The target is a tail assembly chaperone: MKLTVKRPETTVEFCLDGELFSRYEELTADLAEARKMALADGRLNGEPNTIARQIVGLAQEMRAETVTFTLRGMPRQEWAKLIAENPPREDHPVDRTFGANAEALMAEAIPACIVGVKKDGEPVEFTPATDWAELAAEMTDSQYDEFVLKTMSVNRGRQEVPFSQAAYKLTADSEQM

The starting binder is an antibody Fv: VH: QVQLQESGPGLVKPSETLSLTCTVSGFSISDYSLHWVRQAPGKGLEWLGVITYNGNTHYNTPFTSRLTISVDTSKNQFSLKLSSVTAADTAVYYCARLGRTIIRHWGQGTLVTVSS VL: EIVLTQSPDFQSVTPKEKVTITCRASQSVFIYLHWYQQKPDQSPKLLIKHTSNLESGIPSRFSGSGSGTDFTLTINSLEAEDAATYYCQQNMSKLWTFGQGTKLEIK

In silico complex, binder last:
Amino acid sequence: MKLTVKRPETTVEFCLDGELFSRYEELTADLAEARKMALADGRLNGEPNTIARQIVGLAQEMRAETVTFTLRGMPRQEWAKLIAENPPREDHPVDRTFGANAEALMAEAIPACIVGVKKDGEPVEFTPATDWAELAAEMTDSQYDEFVLKTMSVNRGRQEVPFSQAAYKLTADSEQM
Amino acid sequence: QVQLQESGPGLVKPSETLSLTCTVSGFSISDYSLHWVRQAPGKGLEWLGVITYNGNTHYNTPFTSRLTISVDTSKNQFSLKLSSVTAADTAVYYCARLGRTIIRHWGQGTLVTVSS
Amino acid sequence: EIVLTQSPDFQSVTPKEKVTITCRASQSVFIYLHWYQQKPDQSPKLLIKHTSNLESGIPSRFSGSGSGTDFTLTINSLEAEDAATYYCQQNMSKLWTFGQGTKLEIK
């Protein structure tokens, strides 16, 4: 019997319509706020339900514009090599904490982990090495960060990784303020 | 050890087809995207095209009607054919392998002269 | 097509000086801008990937900066071995392009 390891996989759903996605994010934040207010007041119980119905309707519109990416973790030696090829930037606290040039690492790692794209269950032609950059450039930060998080998850597993948007990408911007 | 080596005739007559082969070792060509780049004497680098690991080709716009890039996985080789050549096609031709998103490995290059 | 325009086309430089080469893209390439060094009769060699990420084995006197449309390659203390032609290259688009090149010579 030959032992064969299947590397972990995860999915990222990506809405091709950035305006629909932005509205979805706004309504989700509004729902969270409305639920907090309803708990505090007790008399505004209908507002969260109204927002929830709007989200459901919007999600139905978004499904027609959404593709599913499948990401697979790299072999351990390939991941280690990629980390080594992207050392942290000098005087960059986020990179130092992360152990790599976070921006450059993800620019290589994400397309390297994409193994397939589907729309409505049917394969979509996508060649990550040549097609990823143009697609990524059209993403919101939220959409891109989802790929970052999932790429880290499949390559580092479920261990306690101190991974957050603030620590990951933008601590340098925050420190300048 | 990753190696790429271009081979083919150094002299091609005008209006004929330039044909080059890139022989690779240290990796399987079915796992990587492969590029052709050329450089006219004294000039800069010009990207010609790519064949992706799944067999799709993308050619630079001026070459779409004249250029064919193909692969022979059994010989671990890929090739370039450029039809209807003129003196403007005189150049050093490089084959190159794309790592994940970036070219790190280049062949040594081969000069092809188009002359009567 | 994304056009990359380098400046200067040519520069004669003295060892130990700081050298700055610029690359301008006709439209945004975000971080997908790379630098290659090519010495006479040699294949190009990757120096910097993704704007500022130094390739393994490249001396730390080389650095890159910029974003979007304006990019800079800097050699902080030029050495004689750095005499070469430098190219920027973008892979933002499926149609890859190179800058026209910047040739550095030693005075």

Numbering is sequential along each chain and follows no antibody scheme. Binder residues are marked heavy-chain or light-chain, and all others belong to the target. Structures and binding outcomes alike are computed, not measured.

The site is mostly helical. A104, A107, P111, A112, A133 and A137 offer small nonpolar surfaces, interspersed with acidic residues such as E78, E85, E108 and D131, while a loop presents E125 and T127. The starting antibody meets the nonpolar surfaces mainly with its light-chain loops, the acids with arginine and lysine, and the loop with heavy-chain CDR-H2.

## Trial 1: Heavy-chain I102L, light-chain M92L

The binder with heavy-chain I102L and light-chain M92L is predicted to outbind the starting design by a wide margin, and it becomes the best design so far. In CDR-L3, light-chain M92 lies against A133 and A137. The leucine keeps A133, leaves A137 and forms a backbone-to-backbone hydrogen bond with E134. Heavy-chain residue 102, in CDR-H3, only grazes E108 in either form.

Nearby, heavy-chain R100 trades its salt bridge with E78 for bridges with E85 and E108, and heavy-chain R104 releases E85. Heavy-chain Y53 also settles against T127. The gain may reflect this wider adjustment, and cannot be assigned to either leucine alone.

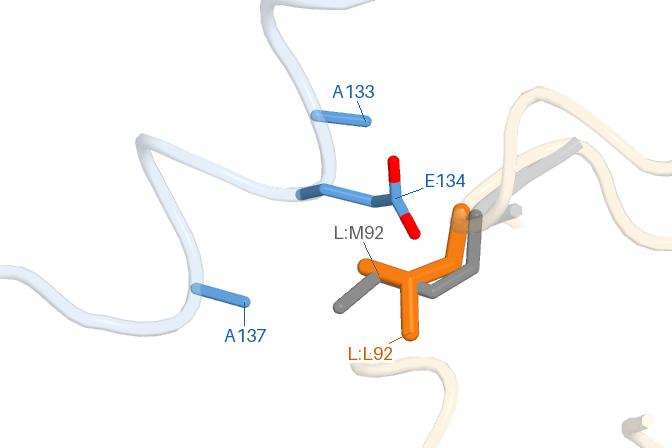
Light-chain M92L, with the old side chain in gray, the new one in orange, and target A133, E134 and A137 in blue. Only one of the repeated predictions is pictured each time, with dashes for its possible hydrogen bonds; the description keeps to bonds found in a majority of the models.

## Trial 2: Heavy-chain L98W, light-chain K94L

Computationally, the binder carrying heavy-chain L98W and light-chain K94L binds far less favorably than the best design so far. Light-chain K94, in CDR-L3, rests on T130 and forms a salt bridge with D131, while heavy-chain L98, in CDR-H3, just reaches A129 and T130. The variant has no reliable pose. Leucine cannot replace the ion pair and tryptophan may crowd the interface, so either change could be responsible.

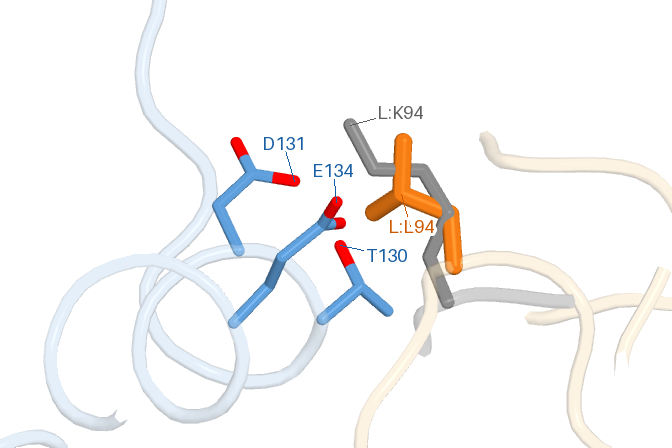
Light-chain K94L with target T130, D131 and E134.

## Trial 3: Light-chain N91K and L92F

Introduce light-chain N91K and L92F, and the result is a steep decline in predicted binding. Both CDR-L3 positions face A133, the asparagine loosely and the leucine closely, with its backbone bonded to E134. The variant cannot be placed with confidence. One possibility is that the larger side chains prevent this close approach to the helix.

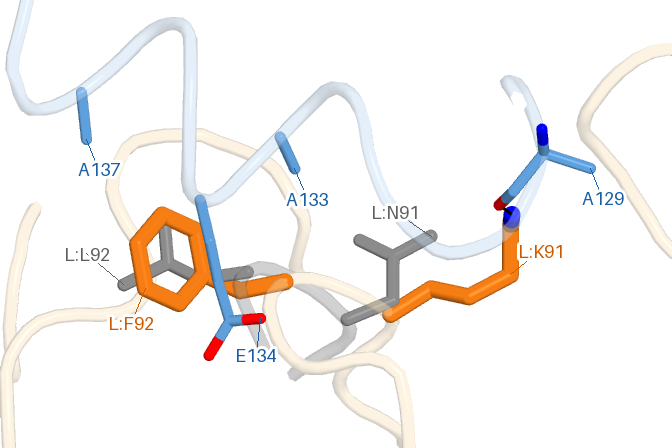
Light-chain N91K and L92F with target A129, A133, E134 and A137.

## Trial 4: Heavy-chain R104L, light-chain H50D

The binder with heavy-chain R104L and light-chain H50D is predicted to fall far short of the best design so far. Both original residues engage E108: the CDR-H3 arginine forms a salt bridge, and the CDR-L2 histidine lies across it, A104 and A107. The new geometry is uncertain, but removing a positive charge and adding a negative one beside a glutamate is likely to be unfavorable.

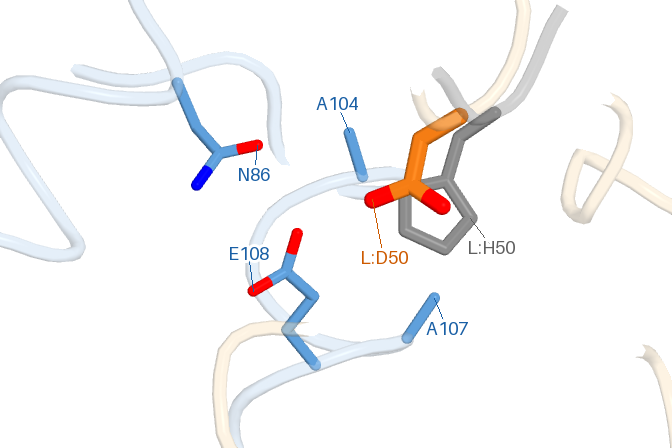
Light-chain H50D, laid onto the earlier design's pose, with target N86, A104, A107 and E108.

## Trial 5: Heavy-chain T52Y, light-chain H50I

As modelled, the binder carrying heavy-chain T52Y and light-chain H50I binds much less well than the best design so far. The CDR-H2 tyrosine keeps the contact with T127 and adds T130, but neighboring heavy-chain Y53 and N54 lose their hold on T127. The isoleucine covers A104 and A107 without reaching E108, and the E85 salt bridge passes from heavy-chain R100 to heavy-chain R104. Either a disturbed CDR-H2 or reduced packing at E108 could explain the loss.

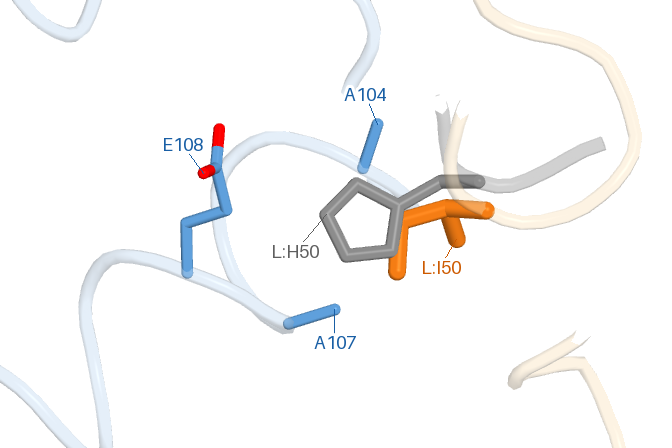
Light-chain H50I with target A104, A107 and E108.

## Trial 6: Heavy-chain Y53F, light-chain K94H

Introduce heavy-chain Y53F and light-chain K94H, and computed binding drops sharply. The phenylalanine rests on T127 as the tyrosine does, although heavy-chain N54 loses its hydrogen bond there. The histidine gives up T130 and the D131 salt bridge for a hydrogen bond to E134. Shorter and mostly neutral, it seems a poor substitute for lysine, though its effect is not isolated.

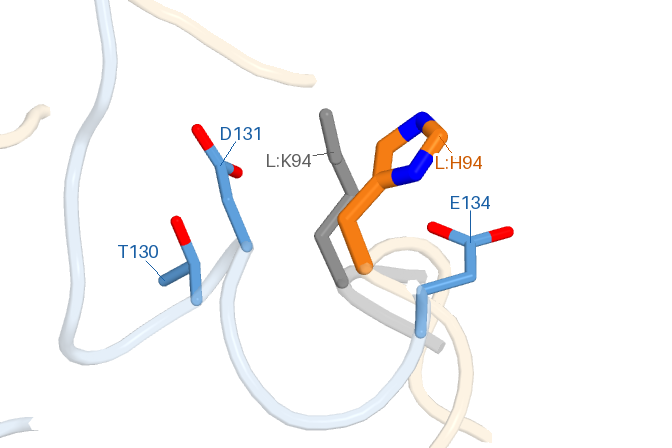
Light-chain K94H with target T130, D131 and E134.

## Trial 7: Heavy-chain G99Y and T101V

The binder with heavy-chain G99Y and T101V is predicted to outbind the best design so far, and both CDR-H3 changes are carried forward. The glycine has no lasting target contact, and the tyrosine only brushes K81. The valine sits against P111 just as the threonine does. Replacing a hydroxyl with a methyl may suit the nonpolar proline ring, and replacing glycine may stiffen the loop, but the contacts alone do not explain the gain.

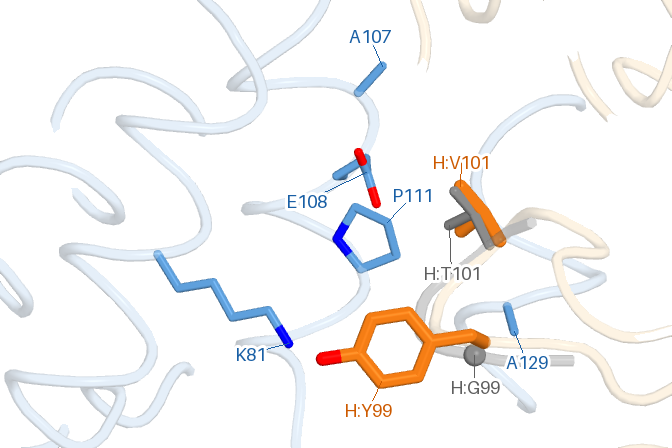
Heavy-chain G99Y and T101V with target K81, A107, E108, P111 and A129.

## Trial 8: Heavy-chain R104K, light-chain H50K

Computationally, the binder carrying heavy-chain R104K and light-chain H50K compares very unfavorably with the best design so far. No dependable pose shows what becomes of the arginine's bridge to E108 or the histidine's packing on A104, A107 and E108. Both lysines could in principle pair with glutamate, so the result suggests that shape matters here as well as charge.

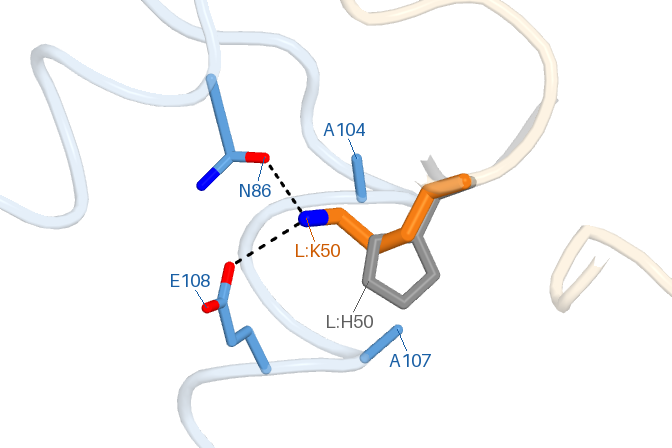
Light-chain H50K with target N86, A104, A107 and E108.

## Trial 9: Heavy-chain L102K, light-chain H50L

Introduce heavy-chain L102K and light-chain H50L, and predicted binding shows no real shift, so neither is kept. The lysine turns a glancing contact with E108 into a salt bridge, while heavy-chain R104 loses its own bridge there and heavy-chain R100 loses E85. Heavy-chain V101 moves from P111 to E108. Light-chain L50 preserves the histidine's contacts with A104, A107 and E108. Gains and losses appear to cancel, and in this pairing the histidine ring is dispensable.

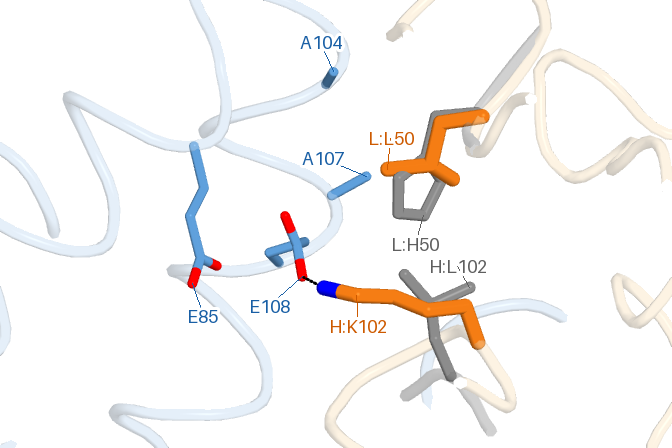
Light-chain H50L and heavy-chain L102K with target E85, A104, A107 and E108.

## Trial 10: Light-chain H50I and K94D

The binder with light-chain H50I and K94D is expected to underperform the best design so far by a large margin. Its placement is unresolved. Aspartate puts a negative charge where lysine pairs with D131, which probably turns attraction into repulsion. The isoleucine may add to the cost if it misses E108, as in trial 5.

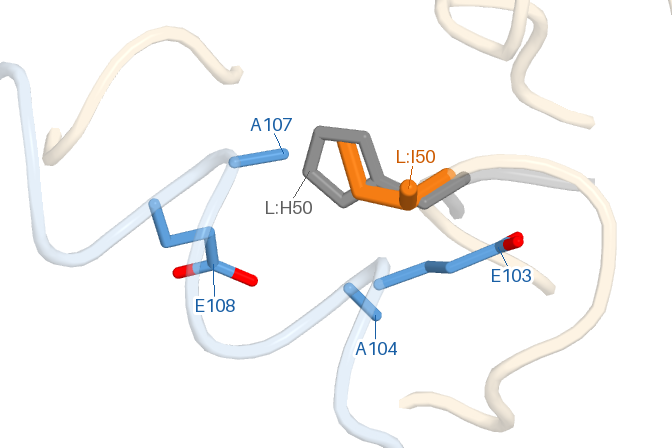
Light-chain H50I with target E103, A104, A107 and E108.

## Trial 11: Heavy-chain V101Y, light-chain K94R

In the prediction, the binder carrying heavy-chain V101Y and light-chain K94R binds far more poorly than the best design so far. The arginine retains the lysine's contacts with T130 and D131. The tyrosine spreads from P111 onto E108, A112 and A129, and hydrogen-bonds to the backbone of P111 and A112, while light-chain N53 loses its bond to the E85 backbone. These contacts do not account for so large a loss. A more extensive interface need not be a better one.

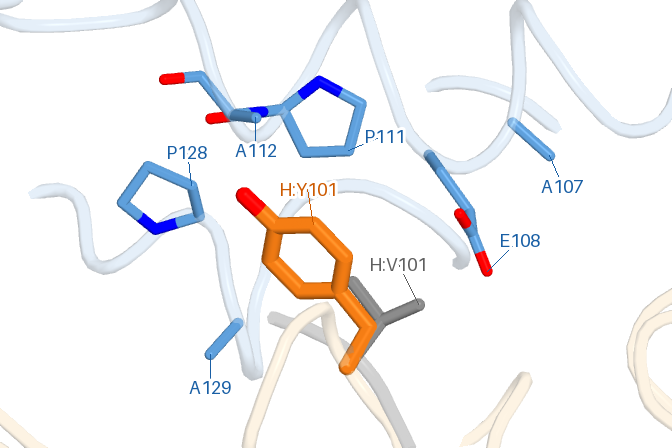
Heavy-chain V101Y with target E108, P111, A112 and A129.

## Trial 12: Light-chain F30I and I31N

Introduce light-chain F30I and I31N, and modelled binding declines steeply. In CDR-L1, light-chain I30 still meets A137, but light-chain N31 hardly reaches E103, against which the original isoleucine packs. A glutamate offers methylene groups as well as a charge, and weaker packing on them may contribute to the loss. The smaller side chain facing A137 cannot be excluded as a cause.

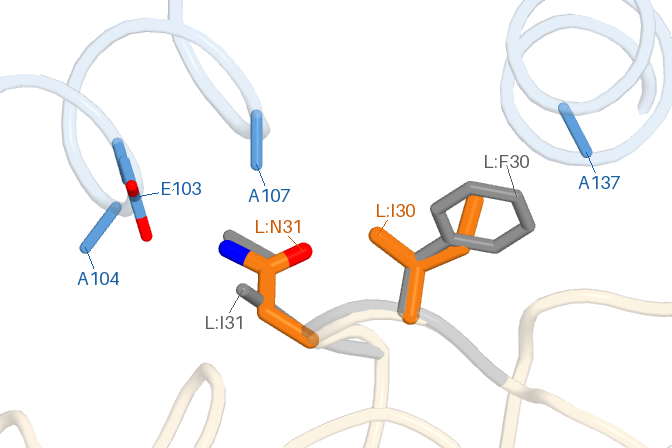
Light-chain F30I and I31N with target E103, A104, A107 and A137.

## Trial 13: Light-chain I31R and N53V

The binder with light-chain I31R and N53V is predicted to bind much more weakly than the best design so far. Before the changes, light-chain I31 leans on E103, and light-chain N53, in CDR-L2, hydrogen-bonds to N86 and the E85 backbone. Valine cannot make those side-chain bonds, and arginine may fit poorly despite its complementary charge. This pair yields no trustworthy pose and does not separate the two effects.

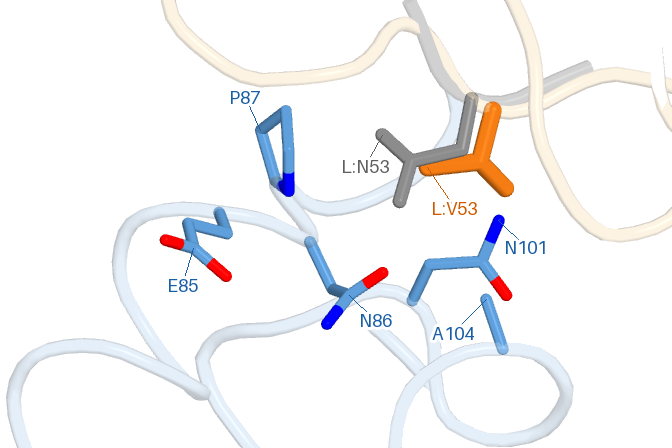
Light-chain N53V with target E85, N86, P87, N101 and A104.

## Trial 14: Heavy-chain L98F, light-chain K94A

Computationally, the binder carrying heavy-chain L98F and light-chain K94A binds far less favorably than the best design so far. Alanine cannot supply the salt bridge to D131 and offers little to T130, while phenylalanine enlarges a residue that only skims A129. As in trial 2, the pose is uncertain, and lost charge and added bulk are both plausible causes.

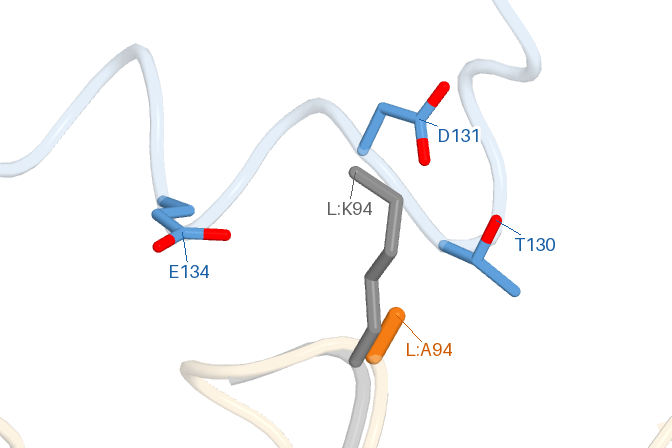
Light-chain K94A with target T130, D131 and E134.

## Trial 15: Heavy-chain Y53H, light-chain L92V

Introduce heavy-chain Y53H and light-chain L92V, and expected binding stays about level, leaving the best design so far in place. The histidine retains only a faint contact with T127. The valine preserves both the packing on A133 and the backbone bond to E134. This suggests that a smaller aliphatic residue can serve here, and that close packing by heavy-chain Y53 is not essential.

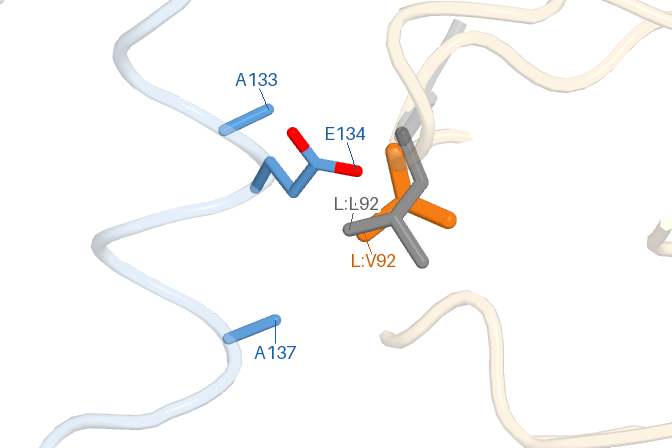
Light-chain L92V with target A133, E134 and A137.

## Trial 16: Heavy-chain S33D, light-chain N53V

The binder with heavy-chain S33D and light-chain N53V is predicted to outbind the best design so far, and both changes are kept. In CDR-H1, the aspartate lightly touches T127 and A129, where the serine has no stable contact. The valine exchanges the asparagine's hydrogen bonds for loose contacts with E85, N86, N101 and A104.

Elsewhere, heavy-chain H58 meets T130, heavy-chain Y99 hydrogen-bonds to E78, and light-chain K49 forms a salt bridge with E108, while heavy-chain N54 loses its bond to T127. The benefit may therefore be indirect. The same valine appears in trial 13, which points to light-chain I31R as the likelier liability there.

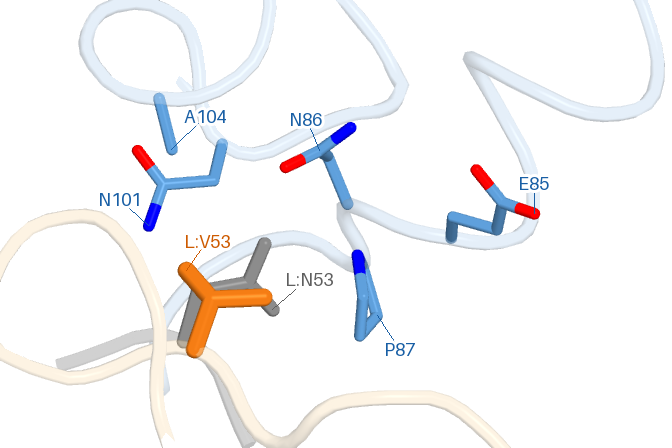
Light-chain N53V with target E85, N86, P87, N101 and A104.

## Trial 17: Light-chain F30P and S56K

As computed, the binder carrying light-chain F30P and S56K binds comparably to the best design so far, and neither change is retained. The proline keeps little of the phenylalanine's contact with A137. The CDR-L2 lysine finds no steady partner, although the serine grazes E85. Light-chain K49 gains a hydrogen bond to N86, and heavy-chain H58 leaves T130. Close packing on A137 appears optional in this setting.

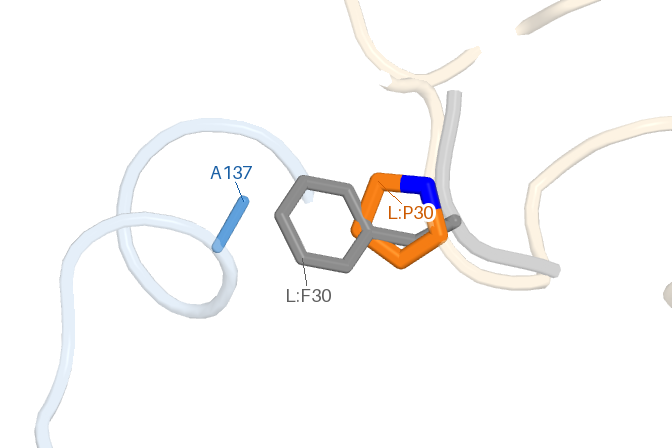
Light-chain F30P with target A137.

## What the target wants

The best design overall is that of trial 16, predicted to bind far better than the start and modelled with a confident interface. It carries heavy-chain S33D, G99Y, T101V and I102L, and light-chain N53V and M92L.

Its sequence is: VH: QVQLQESGPGLVKPSETLSLTCTVSGFSISDYDLHWVRQAPGKGLEWLGVITYNGNTHYNTPFTSRLTISVDTSKNQFSLKLSSVTAADTAVYYCARLYRVLIRHWGQGTLVTVSS VL: EIVLTQSPDFQSVTPKEKVTITCRASQSVFIYLHWYQQKPDQSPKLLIKHTSVLESGIPSRFSGSGSGTDFTLTINSLEAEDAATYYCQQNLSKLWTFGQGTKLEIK

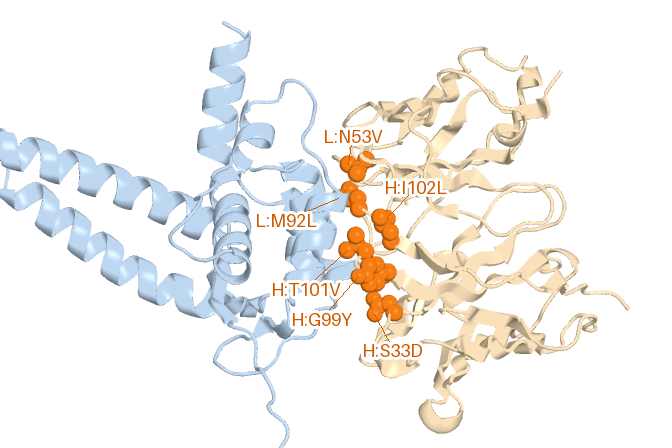
The whole final complex, with the target in pale blue, the binder in pale orange and the side chains that differ from the start as orange spheres.

The predictions favor positive side chains placed directly against the target's acids. In the final design, heavy-chain R100 bridges E78, E85 and E108, heavy-chain R104 and light-chain K49 also pair with E108, and light-chain K94 pairs with D131. Every variant that replaces light-chain K94 or heavy-chain R104 fares far worse, even with the charge conserved, though each carries a second change.

Against the helices, the predictions favor mostly nonpolar side chains of moderate size: heavy-chain V101 on P111 and A129, light-chain I31 on E103, and leucine or valine at light-chain 92, which joins light-chain Y32 on A133 while its backbone bonds to E134. Light-chain 50 does best when it spans A104, A107 and E108, as histidine does and as leucine does alongside heavy-chain K102. Heavy-chain T52 and N56 hold the loop at T127 and E125.

Because all changes come in pairs, the cautions are inferences. The predictions disfavor large aromatics at heavy-chain 98 and 101 or light-chain 92, charged residues or isoleucine at light-chain 50, polar or charged residues at light-chain 31, and loss of the positive charge facing D131.